Mutation trials on a minibinder against a DUF3127 domain-containing protein

Target, a DUF3127 domain-containing protein: MSEVIGKVILVGNTEEVGQNGFTKRVIVVETAEQYPQKLAIDFVKDKTSLLDKFKVGDNVSVGINLRGSEYNGRYFVNLQGWRISNNSETTAPSIQQVKEVSSVPSGDDSGLPF

Starting binder, 73 residues: MSRREAERLIEELMRRGLERVEKKGESGEAVYQEFFFLLNVIASDLPEEADELIQKYARRFGRELQEVEKRLQ

Folding the sequences together gives this model.
């Protein structure tokens, strides 16, 4: 299990996916790394409502699943969100800024523990 | 959602995906990407079974879709 920590820069609208009535909603989080990453995270179905409480500018911690596969030599990955919470305890310096930096051992560039 | 219900939905998505490539000429890569996303959506309702379901059906659909594309060449 991995986490994305950073600042919300976009909260999308709920959209239908496919023809079966499934819904998704995108949130984009910008990490606080030396070279920030703008990561799109999909929340699906009943999880779309978790985003109702969040807005651009909020500092968040997002629980994600990394889902990847391959077809005909082309590789795909999705970041699928299952939990989101405020991470607004940031002060300079703060434990939460350290958690937002890629050197935090959980859910970052150190390789996937699962 | 029950595992049985999830598998029925996944199998319907597979059938529709194969038809889109075979009958409507859509790209196998594009159909596979959409299928893989929706498979993950369905599997998210069964978190303890999700990895096994995704592996099972992603592999099966990849194989069947390649067979369809091969026949269309």
């Amino acid at each position: 299990m991995s986490e994305v920590i950073g600042k919300v820069i976009l909260v999308g609208n709920t959209e239908e996916v496919g023809q079966n009535g499934f819904t998704k909603r995108v949130i984009v989080v910008e990490t606080a790394e030396q070279y920030p990453q703008k990561l799109a995270i999909d929340f699906v179905k009943d999880k779309t409502s978790l985003l109702d409480k969040f807005k651009v500018g909020d500092n968040v911690s997002v629980g994600i699943n990394l889902r990847g596969s391959e077809y005909n030599g082309r590789y795909f990955v999705n970041l699928q969100g299952w939990r989101i919470s405020n991470n607004s305890e940031t002060t300079a310096p703060s434990i939460q800024q350290v958690k937002e930096v890629s050197s935090v051992p959980s859910g970052d560039d150190s390789g996937l523990p699962f | 959602m029950s595992r049985r219900e999830a598998e029925r939905l996944i199998e319907e998505l597979m059938r529709r995906g194969l038809e889109r490539v075979e009958k409507k000429g859509e790209s196998g890569e594009a159909v596979y990407q959409e299928f893989f996303f929706l498979l993950n959506v369905i599997a998210s309702d069964l978190p303890e079974e999700a990895d096994e379901l995704i592996q099972k059906y992603a592999r099966r659909f990849g194989r069947e879709l390649q067979e369809v594309e091969k026949r269309l060449q």

The site lay across the target's strands and adjoining loops. Binder helix 2 covered a largely nonpolar patch around target Val17, Phe22 and Val44, as well as the strand surface from Arg67 to Phe76. Helix 3 met target Arg67, Tyr71 and Asn72, and helix 1 reached target Asn20. Binder Glu29, Asp45 and Asp51 formed salt bridges with target Arg74, Lys45 and Arg67, respectively.

All structures and changes in binding described here were computed, and none was checked by measurement. Each mutation was made on the best design so far, called the baseline.

Trial 1. For the binder carrying L65F, predicted association with the target was strongly disfavored relative to the baseline. Leu65, on binder helix 3, had rested against target Tyr71. With phenylalanine there, the binder could not be placed reliably, so there were no new contacts to interpret. The larger, rigid ring may not have fitted the available space. Leu65 was kept.

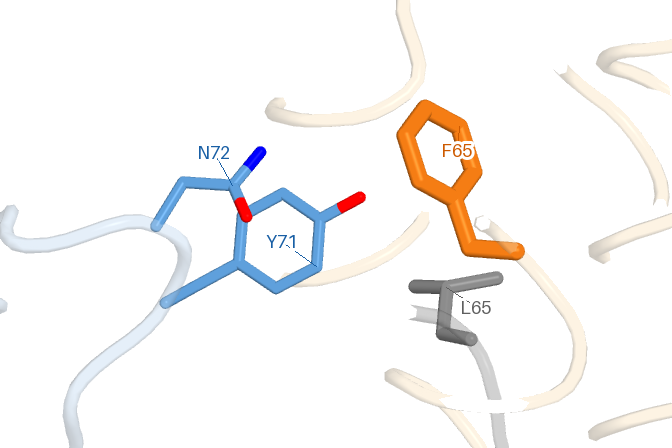
Binder mutation L65F near target Tyr71 and Asn72, with the old side chain in gray, the new one in orange and target residues in blue. Each close-up shows one of several predicted models, with close polar atoms joined by dashes; the text goes by what most predictions agree on, which may be fewer bonds.

Trial 2. If tested, Q66R was expected to come out about level with the baseline. Gln66 on helix 3 had packed against target Tyr71, made a backbone hydrogen bond with it and hydrogen-bonded to target Asn72. Arginine lay against both residues without those bonds, so its long side chain may have made up in packing what it lost in polar contact. The mutation was not carried forward.

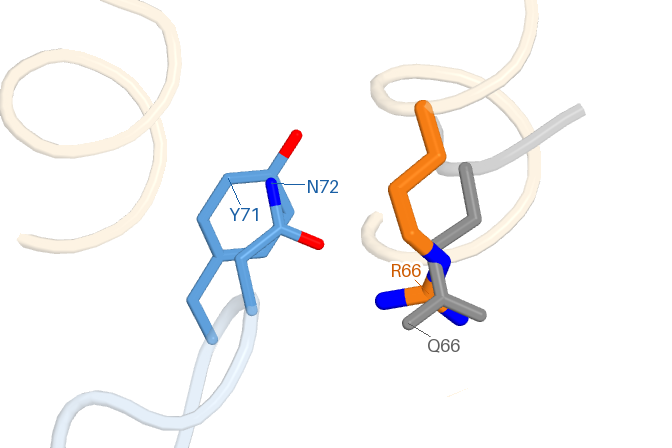
Binder mutation Q66R beside target Tyr71 and Asn72.

Trial 3. With Q66L introduced, the binder's predicted affinity for the target rose. Leucine gave up the hydrogen bond to target Asn72 but kept the backbone bond with Tyr71 and packed against both residues. Elsewhere, binder Arg16 lost its hydrogen bond to target Asn20. A nonpolar side chain probably suited the tyrosine ring, and it is cheaper to remove from water than an amide. Q66L became part of the baseline.

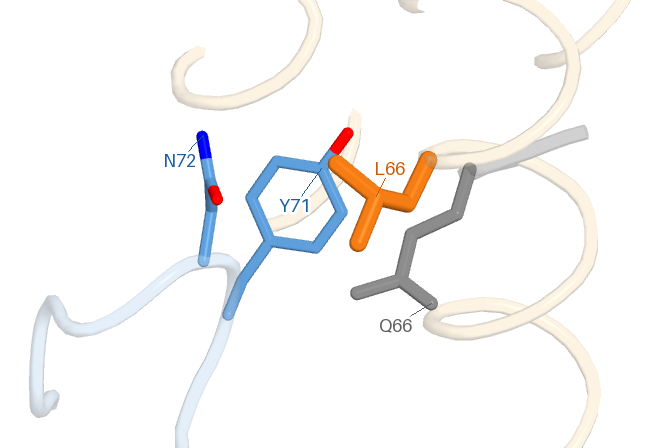
Binder mutation Q66L beside target Tyr71 and Asn72.

Trial 4. For the binder carrying G28S, computed association was on par with the baseline. Gly28 on helix 2 had only grazed target Tyr71, whereas serine packed against it and formed a hydrogen bond. However, binder Leu66 and Glu69 lost their hydrogen bonds with that tyrosine, and binder Asn40 lost its bond to target Arg67. The gains and losses appeared to cancel, and Gly28 stayed.

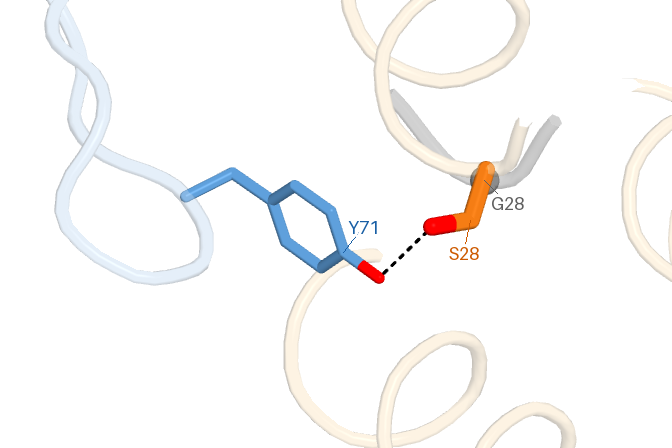
Binder mutation G28S next to target Tyr71.

Trial 5. E29R was predicted to fall behind the baseline if tested. Glu29 on helix 2 had formed a salt bridge with target Arg74 while lying against Arg74 and Phe76. Arginine preserved the packing but put a positive charge beside another, and binder Phe37 lost contact with target Asn78. Exchanging attraction for repulsion was the likely cost. Glu29 was retained.

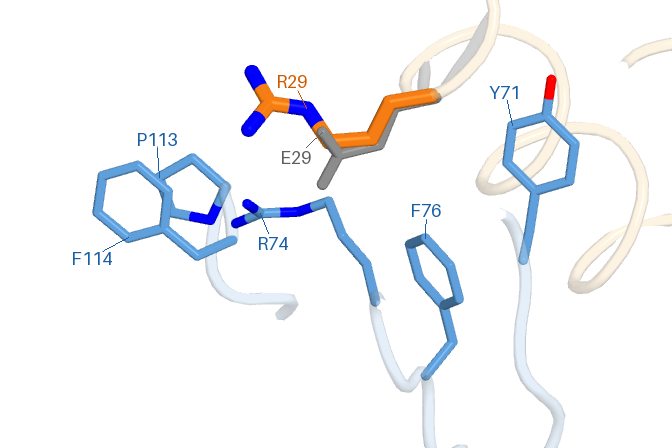
Binder mutation E29R with target residues including Tyr71, Arg74 and Phe76.

Trial 6. With Q33W introduced, modelled affinity held about steady. Gln33 on helix 2 had leaned on target Phe76, and tryptophan did the same without finding another partner. The extra aromatic surface apparently added little at this position, and the baseline was unchanged.

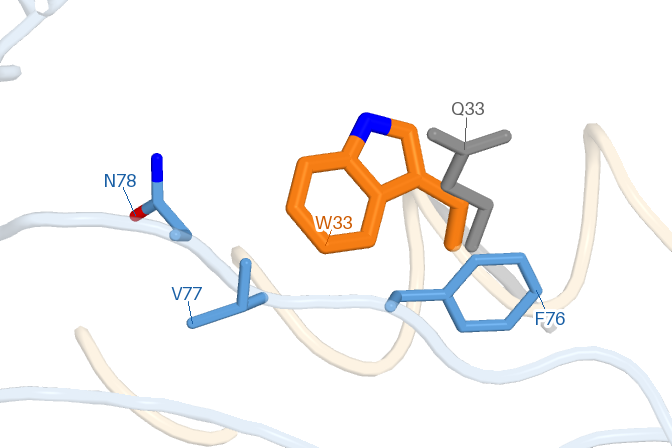
Binder mutation Q33W near target Phe76, Val77 and Asn78.

Trial 7. For the binder carrying L38F, predicted association was much less favorable than for the baseline. Leu38 on helix 2 had sat against the target loop at Val17 and Gly18. Phenylalanine kept those contacts and also reached target Phe22, while binder Phe37 came away from target Asn78. The contacts alone did not explain so large a drop, though the ring may have crowded the loop. Leu38 stayed.

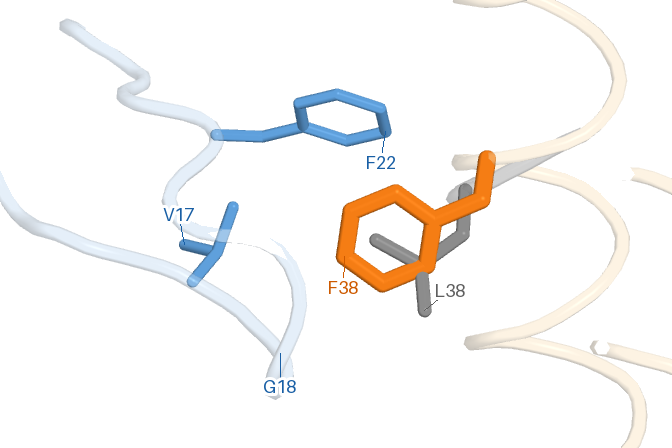
Binder mutation L38F with target Val17, Gly18 and Phe22.

Trial 8. L65F, this time on the binder containing Leu66, was expected to finish far behind the baseline in a test. As before, replacing the leucine that lay against target Tyr71 left no trustworthy bound arrangement. The change at the neighboring position had evidently not made the ring acceptable, and the mutation was dropped.

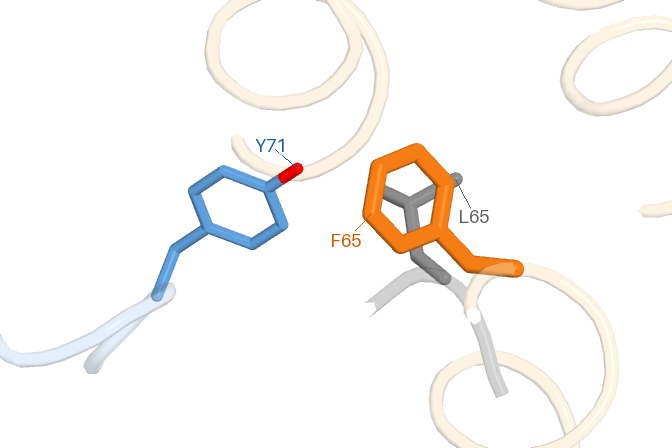
Binder mutation L65F next to target Tyr71.

Trial 9. With I42Y introduced, computed affinity fell. Ile42 on helix 2 had made nonpolar contact with target Phe22. Tyrosine maintained it and added a hydrogen bond to target Asn20, but binder Leu9 lost target Phe22 and binder Phe37 lost target Asn78. The new bond seemed too little to repay the disturbed packing nearby. Ile42 was kept.

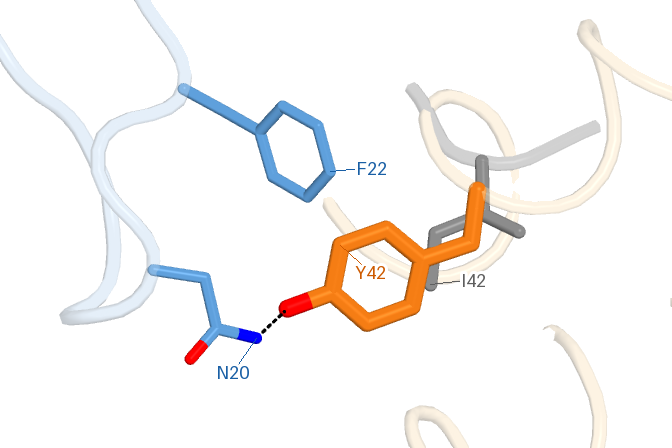
Binder mutation I42Y beside target Asn20 and Phe22.

Trial 10. For the binder carrying D45Q, modelled association was heavily disfavored relative to the baseline. Asp45 on helix 2 had paired with the positive charge of target Lys45, whereas neutral glutamine only brushed target Phe22, Val44 and Lys45. Binder Val41 also lost its packing on that lysine, and binder Phe37 lost target Asn78, although binder Phe36 gained target Phe76. The salt bridge probably helped to seat this end of the helix. Asp45 remained.

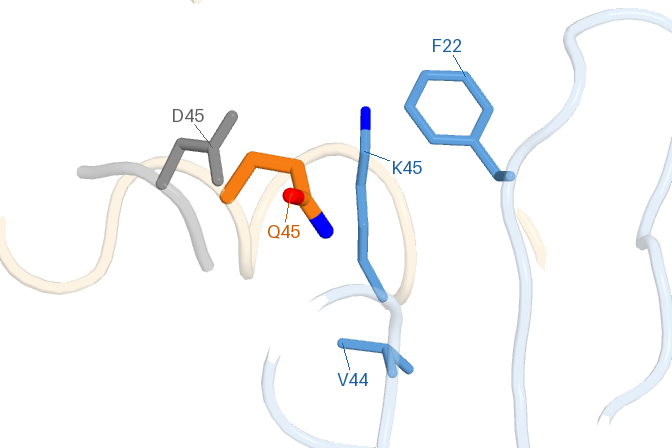
Binder mutation D45Q with target Phe22, Val44 and Lys45.

Trial 11. If tested, L66K was expected to trail the baseline by a wide margin. Lysine still touched target Tyr71 but lacked leucine's backbone hydrogen bond to it and its contact with target Asn72. Binder Val41 also separated from target Phe22. Poorer packing may have contributed. Neither positive charge nor the missing bond was a sufficient explanation, since arginine shared both features and had matched glutamine. Leu66 was retained.

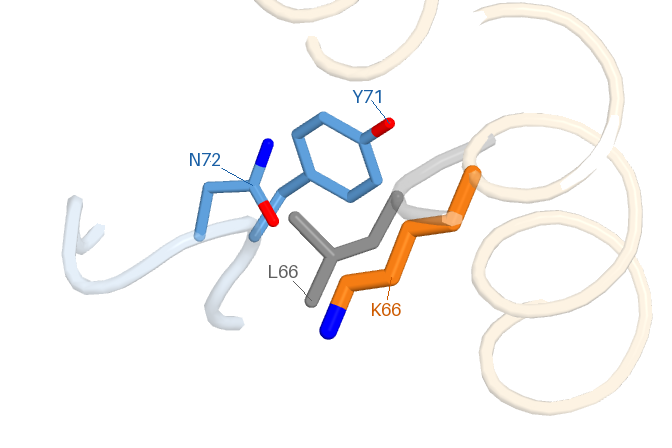
Binder mutation L66K beside target Tyr71 and Asn72.

Trial 12. With L9A introduced, predicted affinity declined. Leu9 had reached from helix 1 to target Phe22, while alanine made no lasting contact with the target. Its methyl group was presumably too short to help cover the aromatic ring. Leu9 stayed.

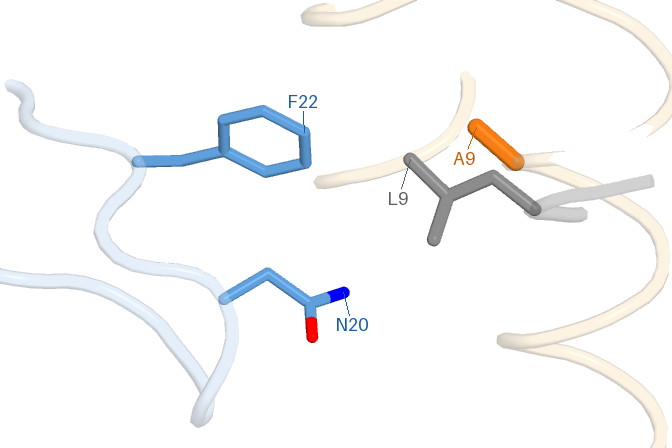
Binder mutation L9A near target Asn20 and Phe22.

Trial 13. For the binder carrying F36Y, computed association was disfavored relative to the baseline. Phe36 on helix 2 had lain across target Arg67, Gly68 and Ser69. Tyrosine did likewise and added a hydrogen bond to the Gly68 backbone. Around it, binder Glu29 shifted its packing from target Arg74 to Tyr71, binder Glu34 replaced Phe37 against target Val17, and binder Tyr32 lost its hydrogen bond to target Ser69. Accommodating the hydroxyl may have left the helix less well seated. The mutation was not kept.

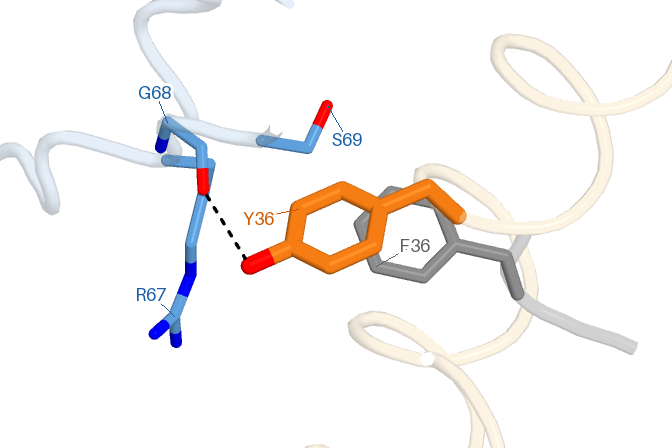
Binder mutation F36Y with target Arg67, Gly68 and Ser69.

Trial 14. L65I was predicted to come out far behind the baseline if tested. Isoleucine touched target Tyr71 as leucine had. Binder Glu29 gained contact with that tyrosine, while binder Leu66 lost its backbone hydrogen bond to it. These modest changes did not account for the size of the loss. Together with the phenylalanine trials, the result suggested that position 65 depended on leucine's particular shape, and Leu65 remained.

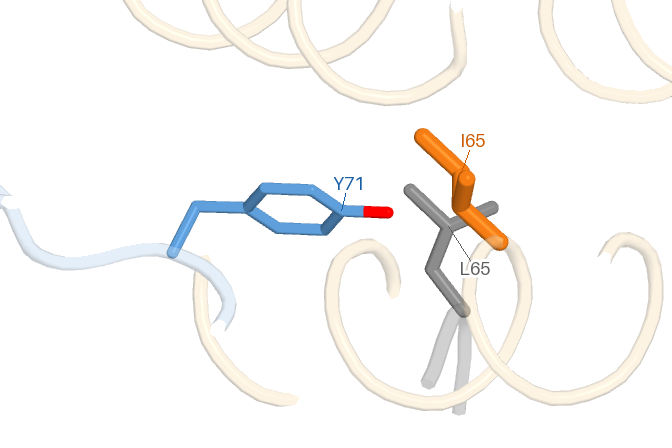
Binder mutation L65I next to target Tyr71.

Trial 15. With L66W introduced, modelled affinity was essentially unchanged. Tryptophan preserved the packing and backbone hydrogen bond with target Tyr71 but no longer lay against target Asn72. The position seemed able to accept a large nonpolar side chain without benefiting from the added size. The baseline kept Leu66.

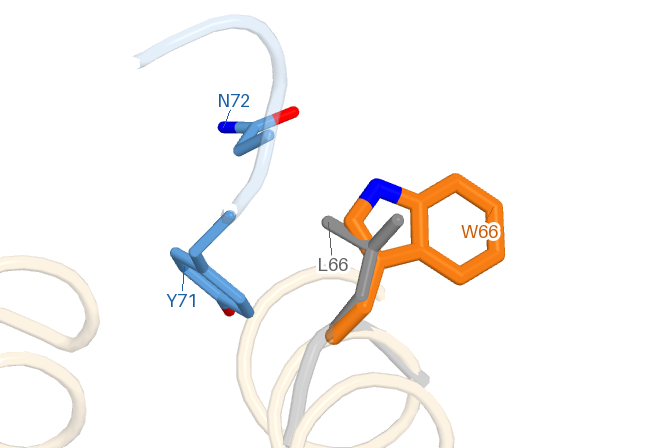
Binder mutation L66W beside target Tyr71 and Asn72.

Trial 16. For the binder carrying N40S, predicted association was less favorable than for the baseline. Asn40 on helix 2 had both touched and hydrogen-bonded to target Arg67, and serine kept only the packing. Binder Leu13 gained contact with target Asn20, while binder Glu29 stopped packing against target Arg74. Serine was probably too short to supply the amide's polar contact. Asn40 stayed.

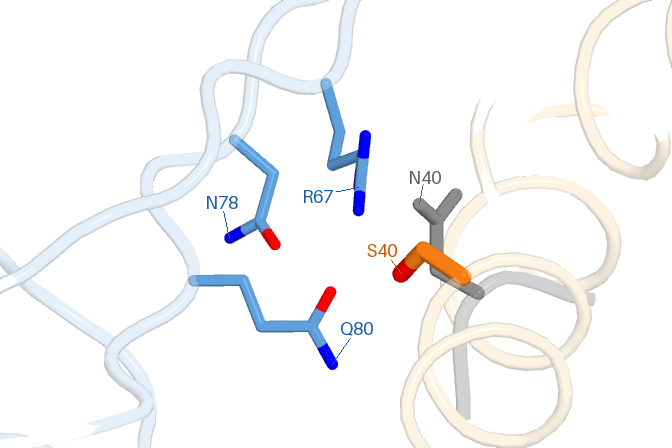
Binder mutation N40S with target Arg67, Asn78 and Gln80.

Trial 17. In a test, L13F was expected to lag behind the baseline. Leu13 on helix 1 had made only glancing contact with target Asn20, whereas phenylalanine settled against target Phe22. The contacts gave no clear reason for the loss, although binder Leu9, Val41 and Ile42 already surrounded that ring and space may have been limited. Leu13 was kept.

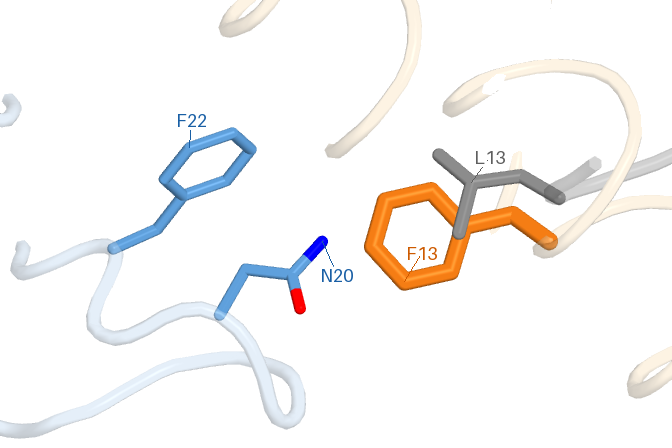
Binder mutation L13F near target Asn20 and Phe22.

Trial 18. With Q33E introduced, computed affinity rose. Glutamate lay against target Phe76 just as glutamine had, and binder Asn40 gained a backbone hydrogen bond with target Gln80. Because tryptophan had made no clear difference here, charge was a more plausible cause than size. An acid may have suited a site bearing several basic residues, though Glu33 formed no salt bridge of its own. Q33E joined Q66L in the baseline.

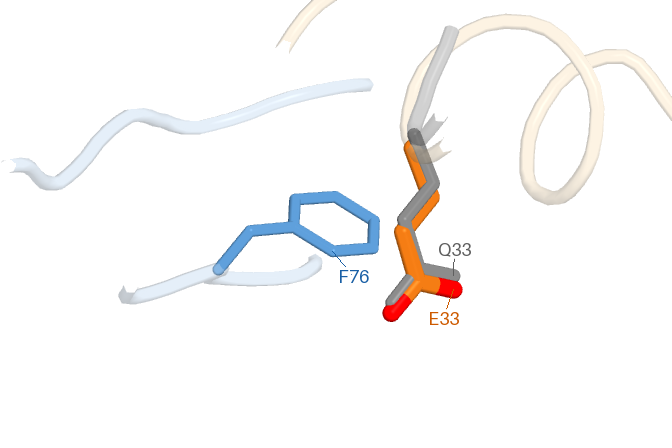
Binder mutation Q33E next to target Phe76.

Trial 19. For the binder carrying F36W, predicted association was favored over the baseline. Tryptophan kept the contacts with target Arg67, Gly68 and Ser69 and extended to Phe76 and Asn78. Binder Asn40 also gained packing against target Asn78, while binder Glu29 lost it with target Phe76, and binder Tyr32 with target Ser69 and Glu70. Glycine leaves a strand surface open, and the broad indole probably covered the area over Gly68 more fully than phenylalanine or tyrosine could. F36W was carried forward.

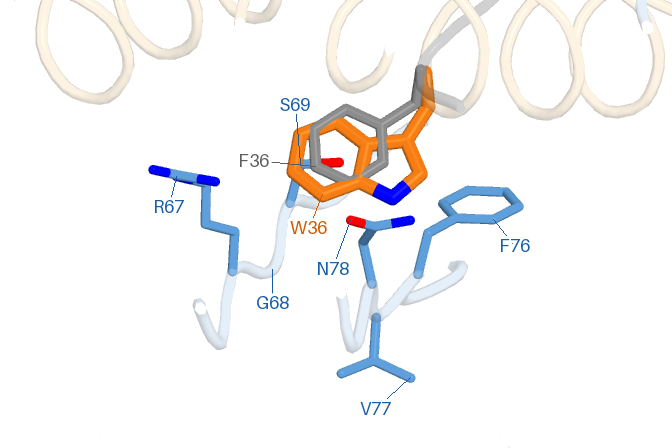
Binder mutation F36W with target Arg67, Gly68, Ser69, Phe76, Val77 and Asn78.

The best design overall combined Q33E, F36W and Q66L. It was predicted to bind far better than the starting binder, and its interface was modelled with confidence.

Final binder: MSRREAERLIEELMRRGLERVEKKGESGEAVYEEFWFLLNVIASDLPEEADELIQKYARRFGRELLEVEKRLQ

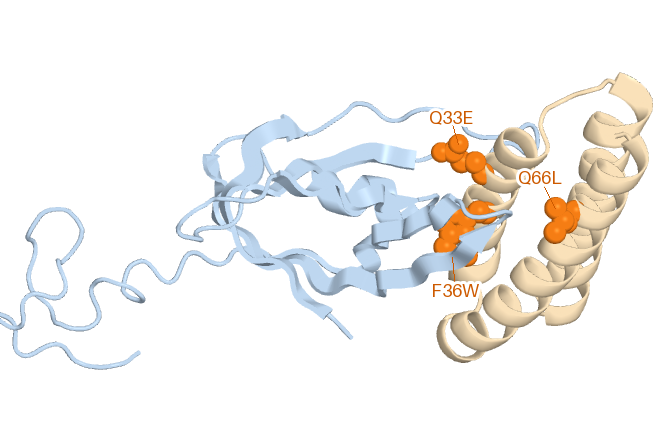
The whole final complex, with the target in pale blue, the binder in pale orange and the side chains changed by Q33E, F36W and Q66L as orange spheres.

For this target, the predictions favored an interface carried mainly by binder helix 2, with tryptophan at position 36 spanning the strands from target Gly68 to Phe76 and Asn78. They favored acids at binder positions 29 and 45, opposite target Arg74 and Lys45, and another at position 33. Asparagine was preferred to serine at position 40, although its partners in the final model were target Asn78 and Gln80 rather than Arg67. Binder Tyr32, Phe37, Val41, Asp51, Ile54 and Glu69 also contacted the target, but their preferences were not explored.

On either side, the predictions favored well-fitted aliphatic side chains: binder Leu9 and Ile42 against target Phe22, Leu38 against target Val17 and Gly18, and Leu65 against target Tyr71. Binder position 66 did best with a nonpolar residue, either leucine or tryptophan. In the binder, the predictions argued against aromatic replacements at 13, 38, 42 and 65, isoleucine at 65, lysine at 66, shortening Leu9, reversing the charge at 29 and removing it at 45. They also gave no reward for a new hydrogen bond at 28, 36 or 42 when existing contacts were lost along with it.